Minibinder variants against the DNA/RNA-binding protein Alba

The starting design is a 73-residue minibinder that rests its first and third helices and its first strand against a mostly helical face of Alba. All structures here are modelled, and every effect on binding is a computed judgement of the interface, not a measurement.

Target sequence: MTEDSIIYIGSKPVMTYVMAVLTAFNQKGADGVVLKARGQAISTAVDVAEVCRNRFISGLSKPEIEIGTEELEGQDGGKRNVSTIAISMRKEEGEAKKPAKKKKDEE

Starting design: ELIVTPEMFRALQDMAEEMRNASMPRMRRLGRRVDRILERAKPKADENGNVTLSDKDAAKLAESFNEYLELKQ

A model of the two together, with the target as the first chain:
Amino acid sequence: MTEDSIIYIGSKPVMTYVMAVLTAFNQKGADGVVLKARGQAISTAVDVAEVCRNRFISGLSKPEIEIGTEELEGQDGGKRNVSTIAISMRKEEGEAKKPAKKKKDEE
Amino acid sequence: ELIVTPEMFRALQDMAEEMRNASMPRMRRLGRRVDRILERAKPKADENGNVTLSDKDAAKLAESFNEYLELKQ
Repeated sequence: MTEDSIIYIGSKPVMTYVMAVLTAFNQKGADGVVLKARGQAISTAVDVAEVCRNRFISGLSKPEIEIGTEELEGQDGGKRNVSTIAISMRKEEGEAKKPAKKKKDEE
Repeated sequence: ELIVTPEMFRALQDMAEEMRNASMPRMRRLGRRVDRILERAKPKADENGNVTLSDKDAAKLAESFNEYLELKQ
């Protein structure tokens, strides 16, 4: 059973997270990745998803996106809300595009 | 360490080529830096074509690509 790999996006540069996504697919055998981000990191999470999809990984599904709000403690003792995002990307199974298995599917 | 498949390696090379063809000289220098890292690593590929990048080289690639992306904006 393969589980999705979760990557929390913070203040590091976009390509650092892109490489973490590639590691998840290439080395950890993940079938999917979820990018989680809050506040200003949301823009970075979208950038990461787009770079991965457009430049490095073919066959990814369209991103599935969940947005929300988390309550955090404020500096002045109050509570404040921050926006959240979860971006899920999965490798599509090789449905109609799987190449014929030339080694083992001889008739 | 970062393991790079042949497909990922080609994608890194393609991005470096884009950088080398950019109009801004700083972007072109970043592209040449990436090329140097990739060229040194390529002969070390294993029998499956996978290349392992040191943490230091992986960080340099990420920094170079990140600076390119920032300049492009």

On the binder's first helix, Met8 touches Alba's Leu22, while Ala11, Leu12 and Met15 gather around Alba's Phe56, and Glu18 forms a salt bridge with Alba's Arg55. On the third helix, Ala62, Phe65 and Asn66 meet Alba's own Met15. The binder's strand adds a backbone hydrogen bond from Ile3 to Alba's Gln27. All swaps are in the binder, and each trial builds on the current lead, initially the starting design.

1. This trial swaps asparagine 66 to methionine and glutamine 73 to arginine. Asn66 touches Alba's Pro13 and Met15 and hydrogen bonds to the backbone of its Val14 and Met15; the terminal Gln73 has no lasting contact. The variant's predicted affinity is far lower than the starting design's, and it is dropped. It cannot be placed reliably on Alba. Methionine cannot replace the amide's hydrogen bonds, a likely cause, though neither swap is tested alone.

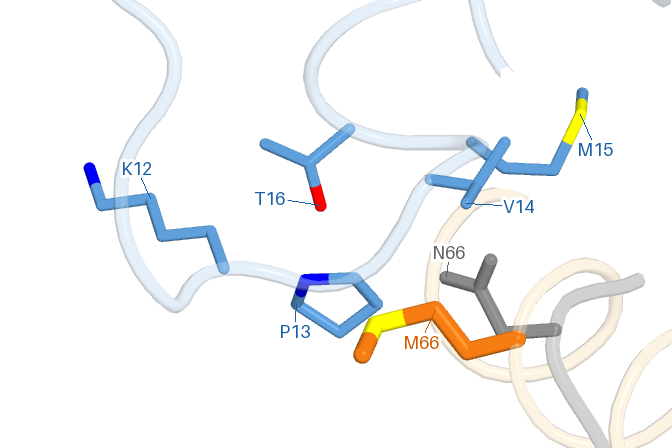
Asparagine 66 to methionine is overlaid on the earlier pose near Alba's Pro13, Val14 and Met15, with the old side chain gray, the new one orange and target residues blue. Throughout, dashed lines are the polar contacts of just the one model drawn; the text counts only contacts that most of the models share.

2. Methionine 15 to isoleucine is paired with alanine 62 to tyrosine. Binder Met15 lies against Alba's Arg55 and Phe56, and Ala62 against Alba's Met15 and Met19. The pair is predicted to impair binding and is set aside. No dependable bound arrangement emerges. Branched isoleucine may lack methionine's reach, or the rigid tyrosine ring may fit poorly.

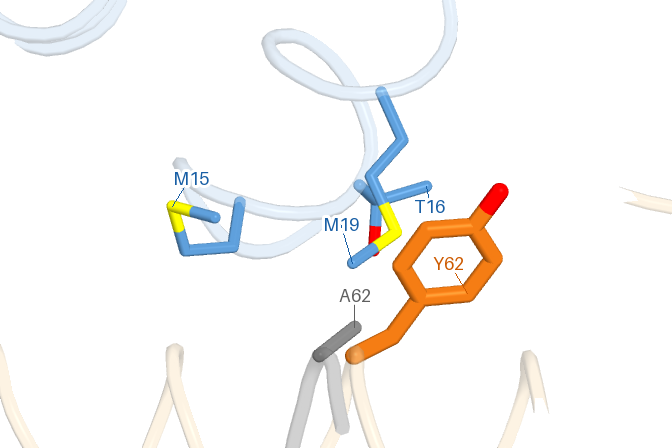
Alanine 62 to tyrosine is overlaid on the earlier pose beside Alba's Met15, Thr16 and Met19.

3. Leucine 12 to methionine changes a first-helix residue that touches Alba's Phe56. The computed outcome for engagement of the target is an improvement, and the variant becomes the current lead. Met12 keeps that contact and also reaches Alba's Met19. A longer, more flexible nonpolar chain probably fits this hydrophobic patch better.

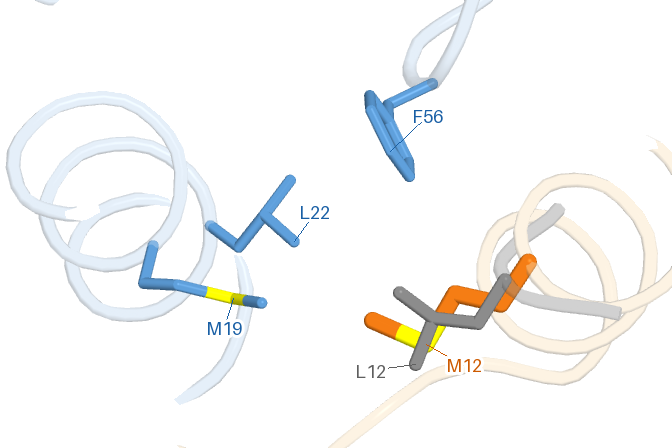
Leucine 12 to methionine is shown with Alba's Met19, Leu22 and Phe56.

4. Glutamate 18 to arginine comes with alanine 62 to leucine. Glu18 pairs with Alba's Arg55, and Ala62 touches Alba's Met19. The modelled interaction loses a great deal of strength against the current lead, which stays. The variant's position on Alba is uncertain. Turning a salt bridge into a meeting of positive charges is a plausible cause, although Leu62 may contribute.

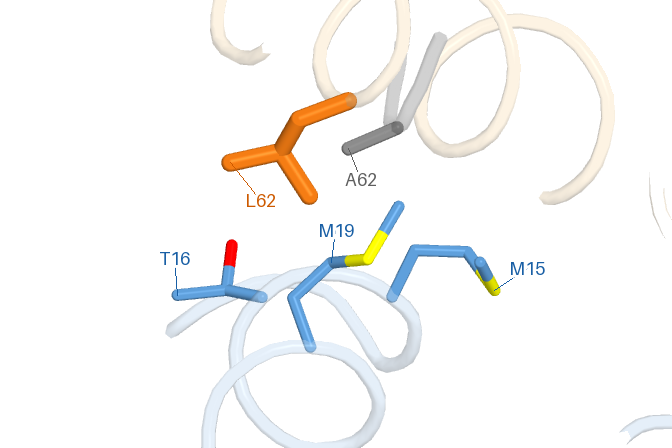
Alanine 62 to leucine is shown with Alba's Met15, Thr16 and Met19.

5. Glutamate 18 to alanine changes only the first-helix partner of Alba's Arg55. The swap decreases the binder's predicted affinity and is not kept. Ala18 makes no lasting contact; elsewhere, binder Ile3 picks up Alba's Asn26, and binder Asn66 loses its hydrogen bond to Alba's Val14. This single swap shows that the glutamate matters, most likely through its salt bridge.

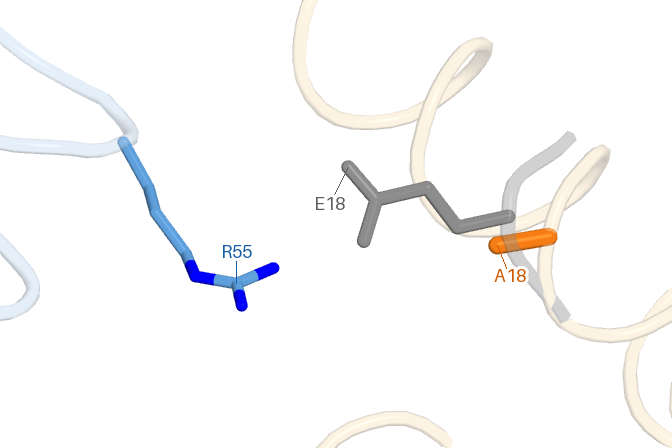
Glutamate 18 to alanine is shown with Alba's Arg55.

6. Methionine 15 to aspartate is combined with glutamate 18 to glutamine. Both old residues meet Alba's Arg55, and the methionine also covers Alba's Phe56. Compared with the current lead, the variant's computed affinity is much lower, so it is dropped. The prediction settles on no trustworthy placement. Short, charged aspartate probably suits the aromatic ring poorly, and neutral glutamine cannot form a salt bridge, but their shares of the loss are unknown.

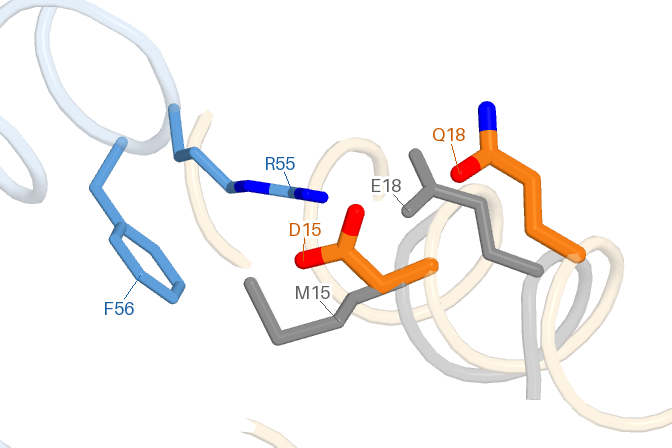
Methionine 15 to aspartate and glutamate 18 to glutamine are overlaid on the earlier pose beside Alba's Arg55 and Phe56.

7. This trial swaps methionine 8 to glutamine and leucine 53 to phenylalanine. In the current lead, Met8 touches Alba's Leu22, Asn26 and Ile57, while Leu53, on the second strand, has no regular contact. The pair is predicted to improve binding, and both swaps carry forward. Gln8 lies against Alba's Leu22 and Phe56 and hydrogen bonds to its Asn26, and binder Leu2 gains contact with Alba's Met19. Glutamine seems suited to this partly polar edge of the patch. Phe53 stays off the interface but could help through the binder's fold, so neither swap gets sole credit.

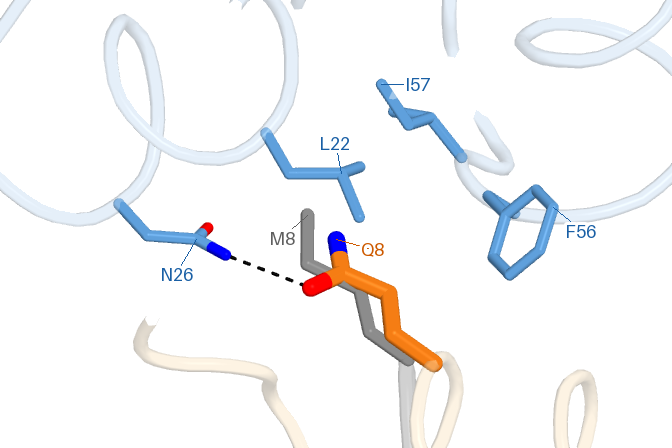
Methionine 8 to glutamine is shown with Alba's Leu22, Asn26, Phe56 and Ile57.

8. Alanine 58 to lysine and alanine 62 to arginine both fall on the third helix. Ala58 only grazes Alba's Met19, and Ala62 touches Alba's Met15 and Met19. The predicted result is better engagement of the target, making this the current lead. Lys58 now rests on Alba's Met19, Arg62 spans Alba's Met15, Thr16 and Met19, and binder Glu7 gains contact with Alba's Ser58. Binder Glu1 loses a backbone hydrogen bond to Alba's Gln27. Neither new residue forms a salt bridge, so the joint gain may come from their long carbon chains covering the methionines.

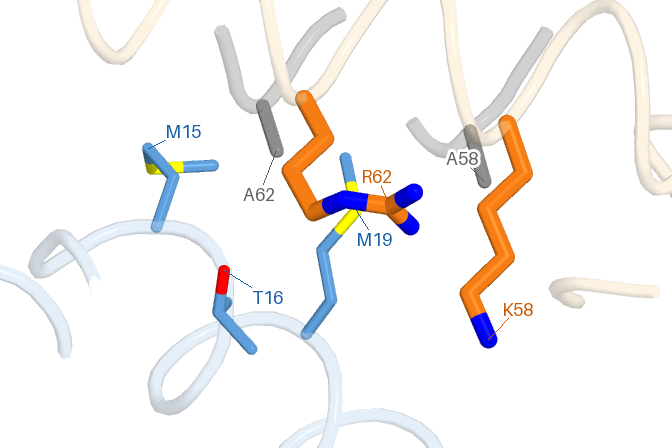
Alanine 62 to arginine and alanine 58 to lysine are shown with Alba's Met15, Thr16 and Met19.

9. Leucine 2 to alanine is paired with leucine 69 to valine. Leu2, on the first strand, touches Alba's Met19, and Leu69, on the third helix, touches Alba's Met15. The modelled interaction loses strength against the current lead, and the pair is discarded. Ala2 only brushes Alba's Met19 and Gln27, while Val69 meets Alba's Val14 and Met15. Binder Arg62 also loses contact with Met19. Thinner cover of that methionine may explain the loss, though the valine could share responsibility.

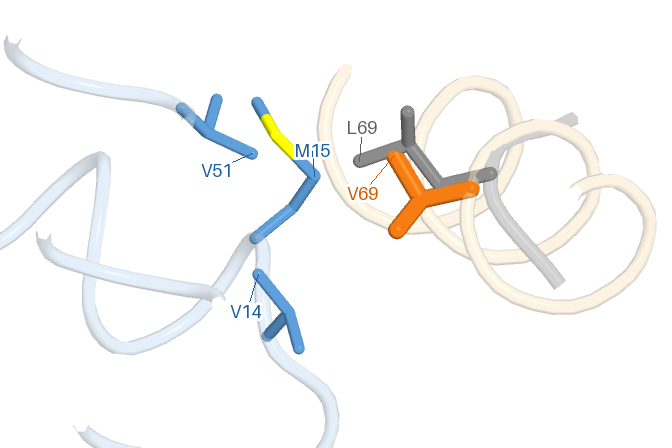
Leucine 69 to valine is shown with Alba's Val14, Met15 and Val51.

10. Glutamate 1 to proline changes the binder's first residue, which just reaches Alba's Gln27. The swap leaves predicted affinity about the same and is not kept. Pro1 makes a backbone hydrogen bond to that glutamine, which apparently adds little at the end of a chain.

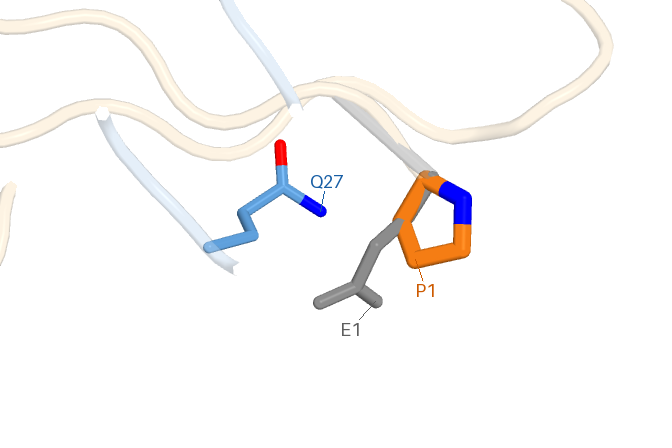
Glutamate 1 to proline is shown with Alba's Gln27.

11. Glutamate 7 to lysine reverses a charge on the first helix. Glu7 touches Alba's loop residues Ile57 and Ser58, hydrogen bonding to the serine's backbone and side chain. The variant's expected affinity is roughly that of the current lead, which stays. Lys7 only skims the serine. The lost hydrogen bonds seem to be worth little, perhaps because water replaces them easily.

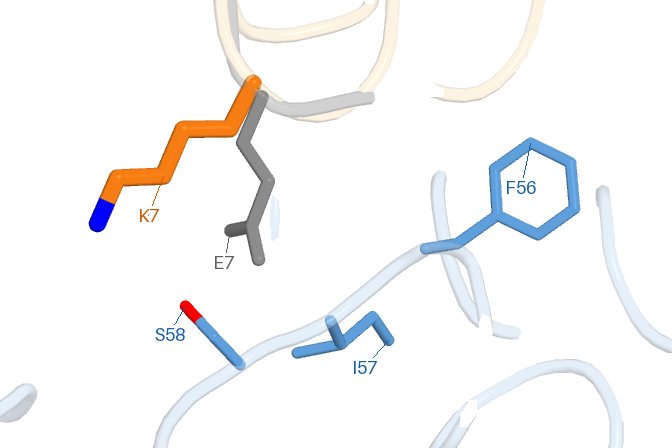
Glutamate 7 to lysine is shown with Alba's Phe56, Ile57 and Ser58.

12. Glutamate 7 to isoleucine comes with alanine 11 to glutamate. Glu7 meets Alba's Ile57 and Ser58, and Ala11 sits against Alba's Phe56. The pair is predicted to impair binding and is dropped. Ile7 has no lasting contact, and Glu11 trades Phe56 for a salt bridge with Alba's Arg55. Gains elsewhere, including a hydrogen bond from binder Gln8 to the backbone of Alba's Phe56, do not compensate. Since position 7 tolerates lysine, placing a charge beside the aromatic ring is the likelier cause, though it is not isolated.

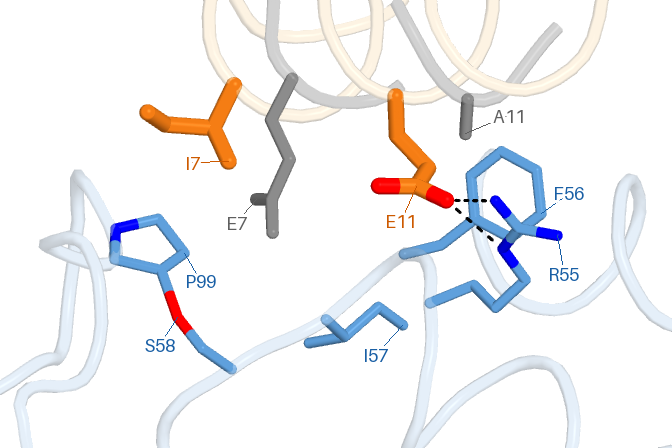
Glutamate 7 to isoleucine and alanine 11 to glutamate are shown with Alba's Arg55, Phe56, Ile57 and Ser58.

13. This trial swaps arginine 62 to lysine and lysine 72 to valine. Arg62 covers Alba's Met15, Thr16 and Met19, while Lys72, late in the third helix, sits near Alba's similarly charged Arg55. Computed engagement of the target is essentially unchanged, and the current lead stands. Lys62 covers the same residues, as expected of another long chain, and Val72 makes no regular contact. Removing the like-charge pairing brings no evident benefit.

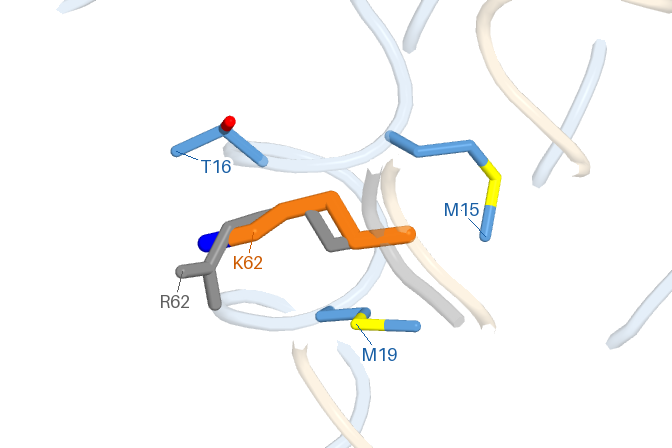
Arginine 62 to lysine is shown with Alba's Met15, Thr16 and Met19.

14. Arginine 62 to asparagine changes the side chain lying across Alba's Met15, Thr16 and Met19. The modelled interaction keeps about the strength of the current lead, which is retained. Asn62 gives up Alba's Met15 but still touches Thr16 and Met19, and hydrogen bonds to the threonine's backbone and side chain. These polar contacts may offset the reduced packing.

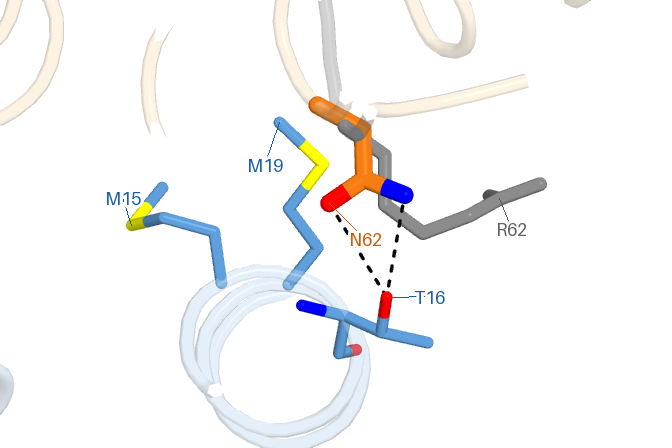
Arginine 62 to asparagine is shown with Alba's Met15, Thr16 and Met19.

15. Leucine 2 to valine is combined with glutamate 7 to alanine. Leu2 touches Alba's Met19, and Glu7 meets Alba's Ile57 and Ser58. The swaps hardly alter the binder's predicted affinity and are not carried forward. Val2 lightly brushes Alba's Met19, Leu22, Thr23 and Gln27, Ala7 loses steady contact, and binder Gln8 gains a hydrogen bond to the backbone of Alba's Phe56. Glu7 again looks dispensable, and valine seems adequate at position 2.

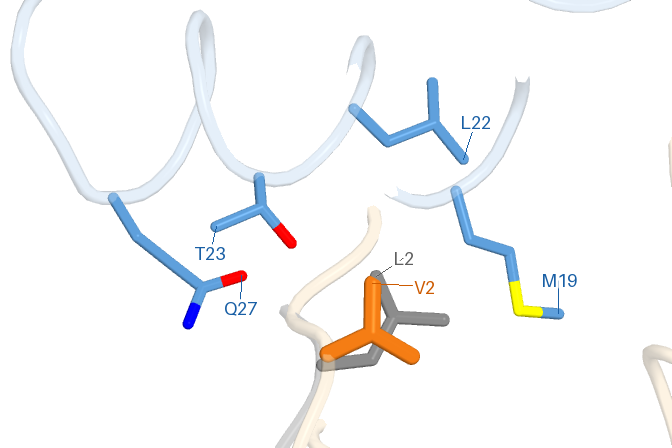
Leucine 2 to valine is shown with Alba's Met19, Leu22, Thr23 and Gln27.

16. Methionine 15 to arginine replaces the first-helix residue lying against Alba's Arg55 and Phe56. The variant's predicted affinity is about the same as the current lead's, and the swap is not kept. Arg15 retains both contacts and hydrogen bonds to the backbone of Alba's Arg55, but brings like charges together. Binder Phe65 gains contact with Alba's Phe56, while binder Glu7 lets go of Alba's Ser58. The long chain probably preserves the packing, with the other changes roughly cancelling.

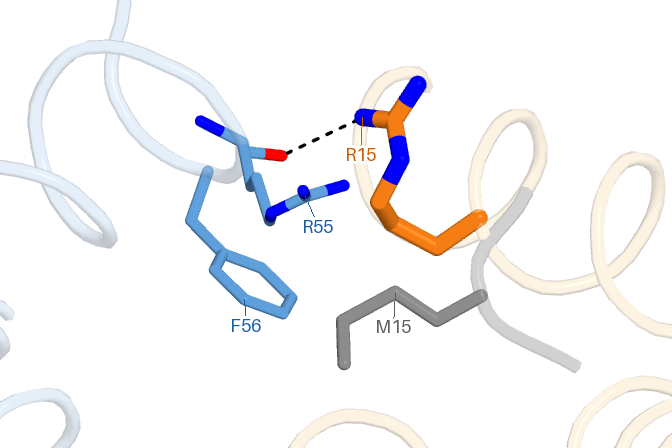
Methionine 15 to arginine is shown with Alba's Arg55 and Phe56.

The best design overall comes from trial 8 and is predicted to bind far better than the start. It carries methionine 8 to glutamine, leucine 12 to methionine, leucine 53 to phenylalanine, alanine 58 to lysine and alanine 62 to arginine.

Final design: ELIVTPEQFRAMQDMAEEMRNASMPRMRRLGRRVDRILERAKPKADENGNVTFSDKDKAKLRESFNEYLELKQ

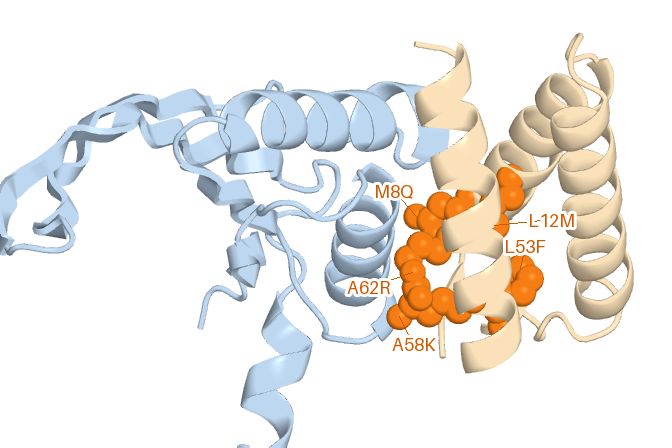
The final complex is shown with Alba pale blue, the binder pale orange and the side chains that differ from the start as orange spheres.

The predictions favor a binder that covers Alba's Met15, Met19, Leu22 and Phe56 and offers an acid to its Arg55. Single swaps give the clearest support for methionine at binder position 12 and glutamate at 18. Paired swaps support Gln8 with Phe53, and Lys58 with Arg62, although lysine or asparagine also serves at 62. Less directly, the predictions favor keeping small Ala11, a long flexible chain at 15, leucine or valine at 2, and Asn66 for its hydrogen bonds to Alba's backbone, with binder Phe65 and Leu69 against Alba's Met15. Binder positions 1, 7 and 72 appear tolerant.

The main thing to avoid is losing the acid at binder position 18. Isoleucine or aspartate at 15, glutamate at 11, tyrosine or leucine at 62, methionine at 66, and alanine at 2 with valine at 69 also warrant caution, though each appears only within a pair predicted to bind more weakly.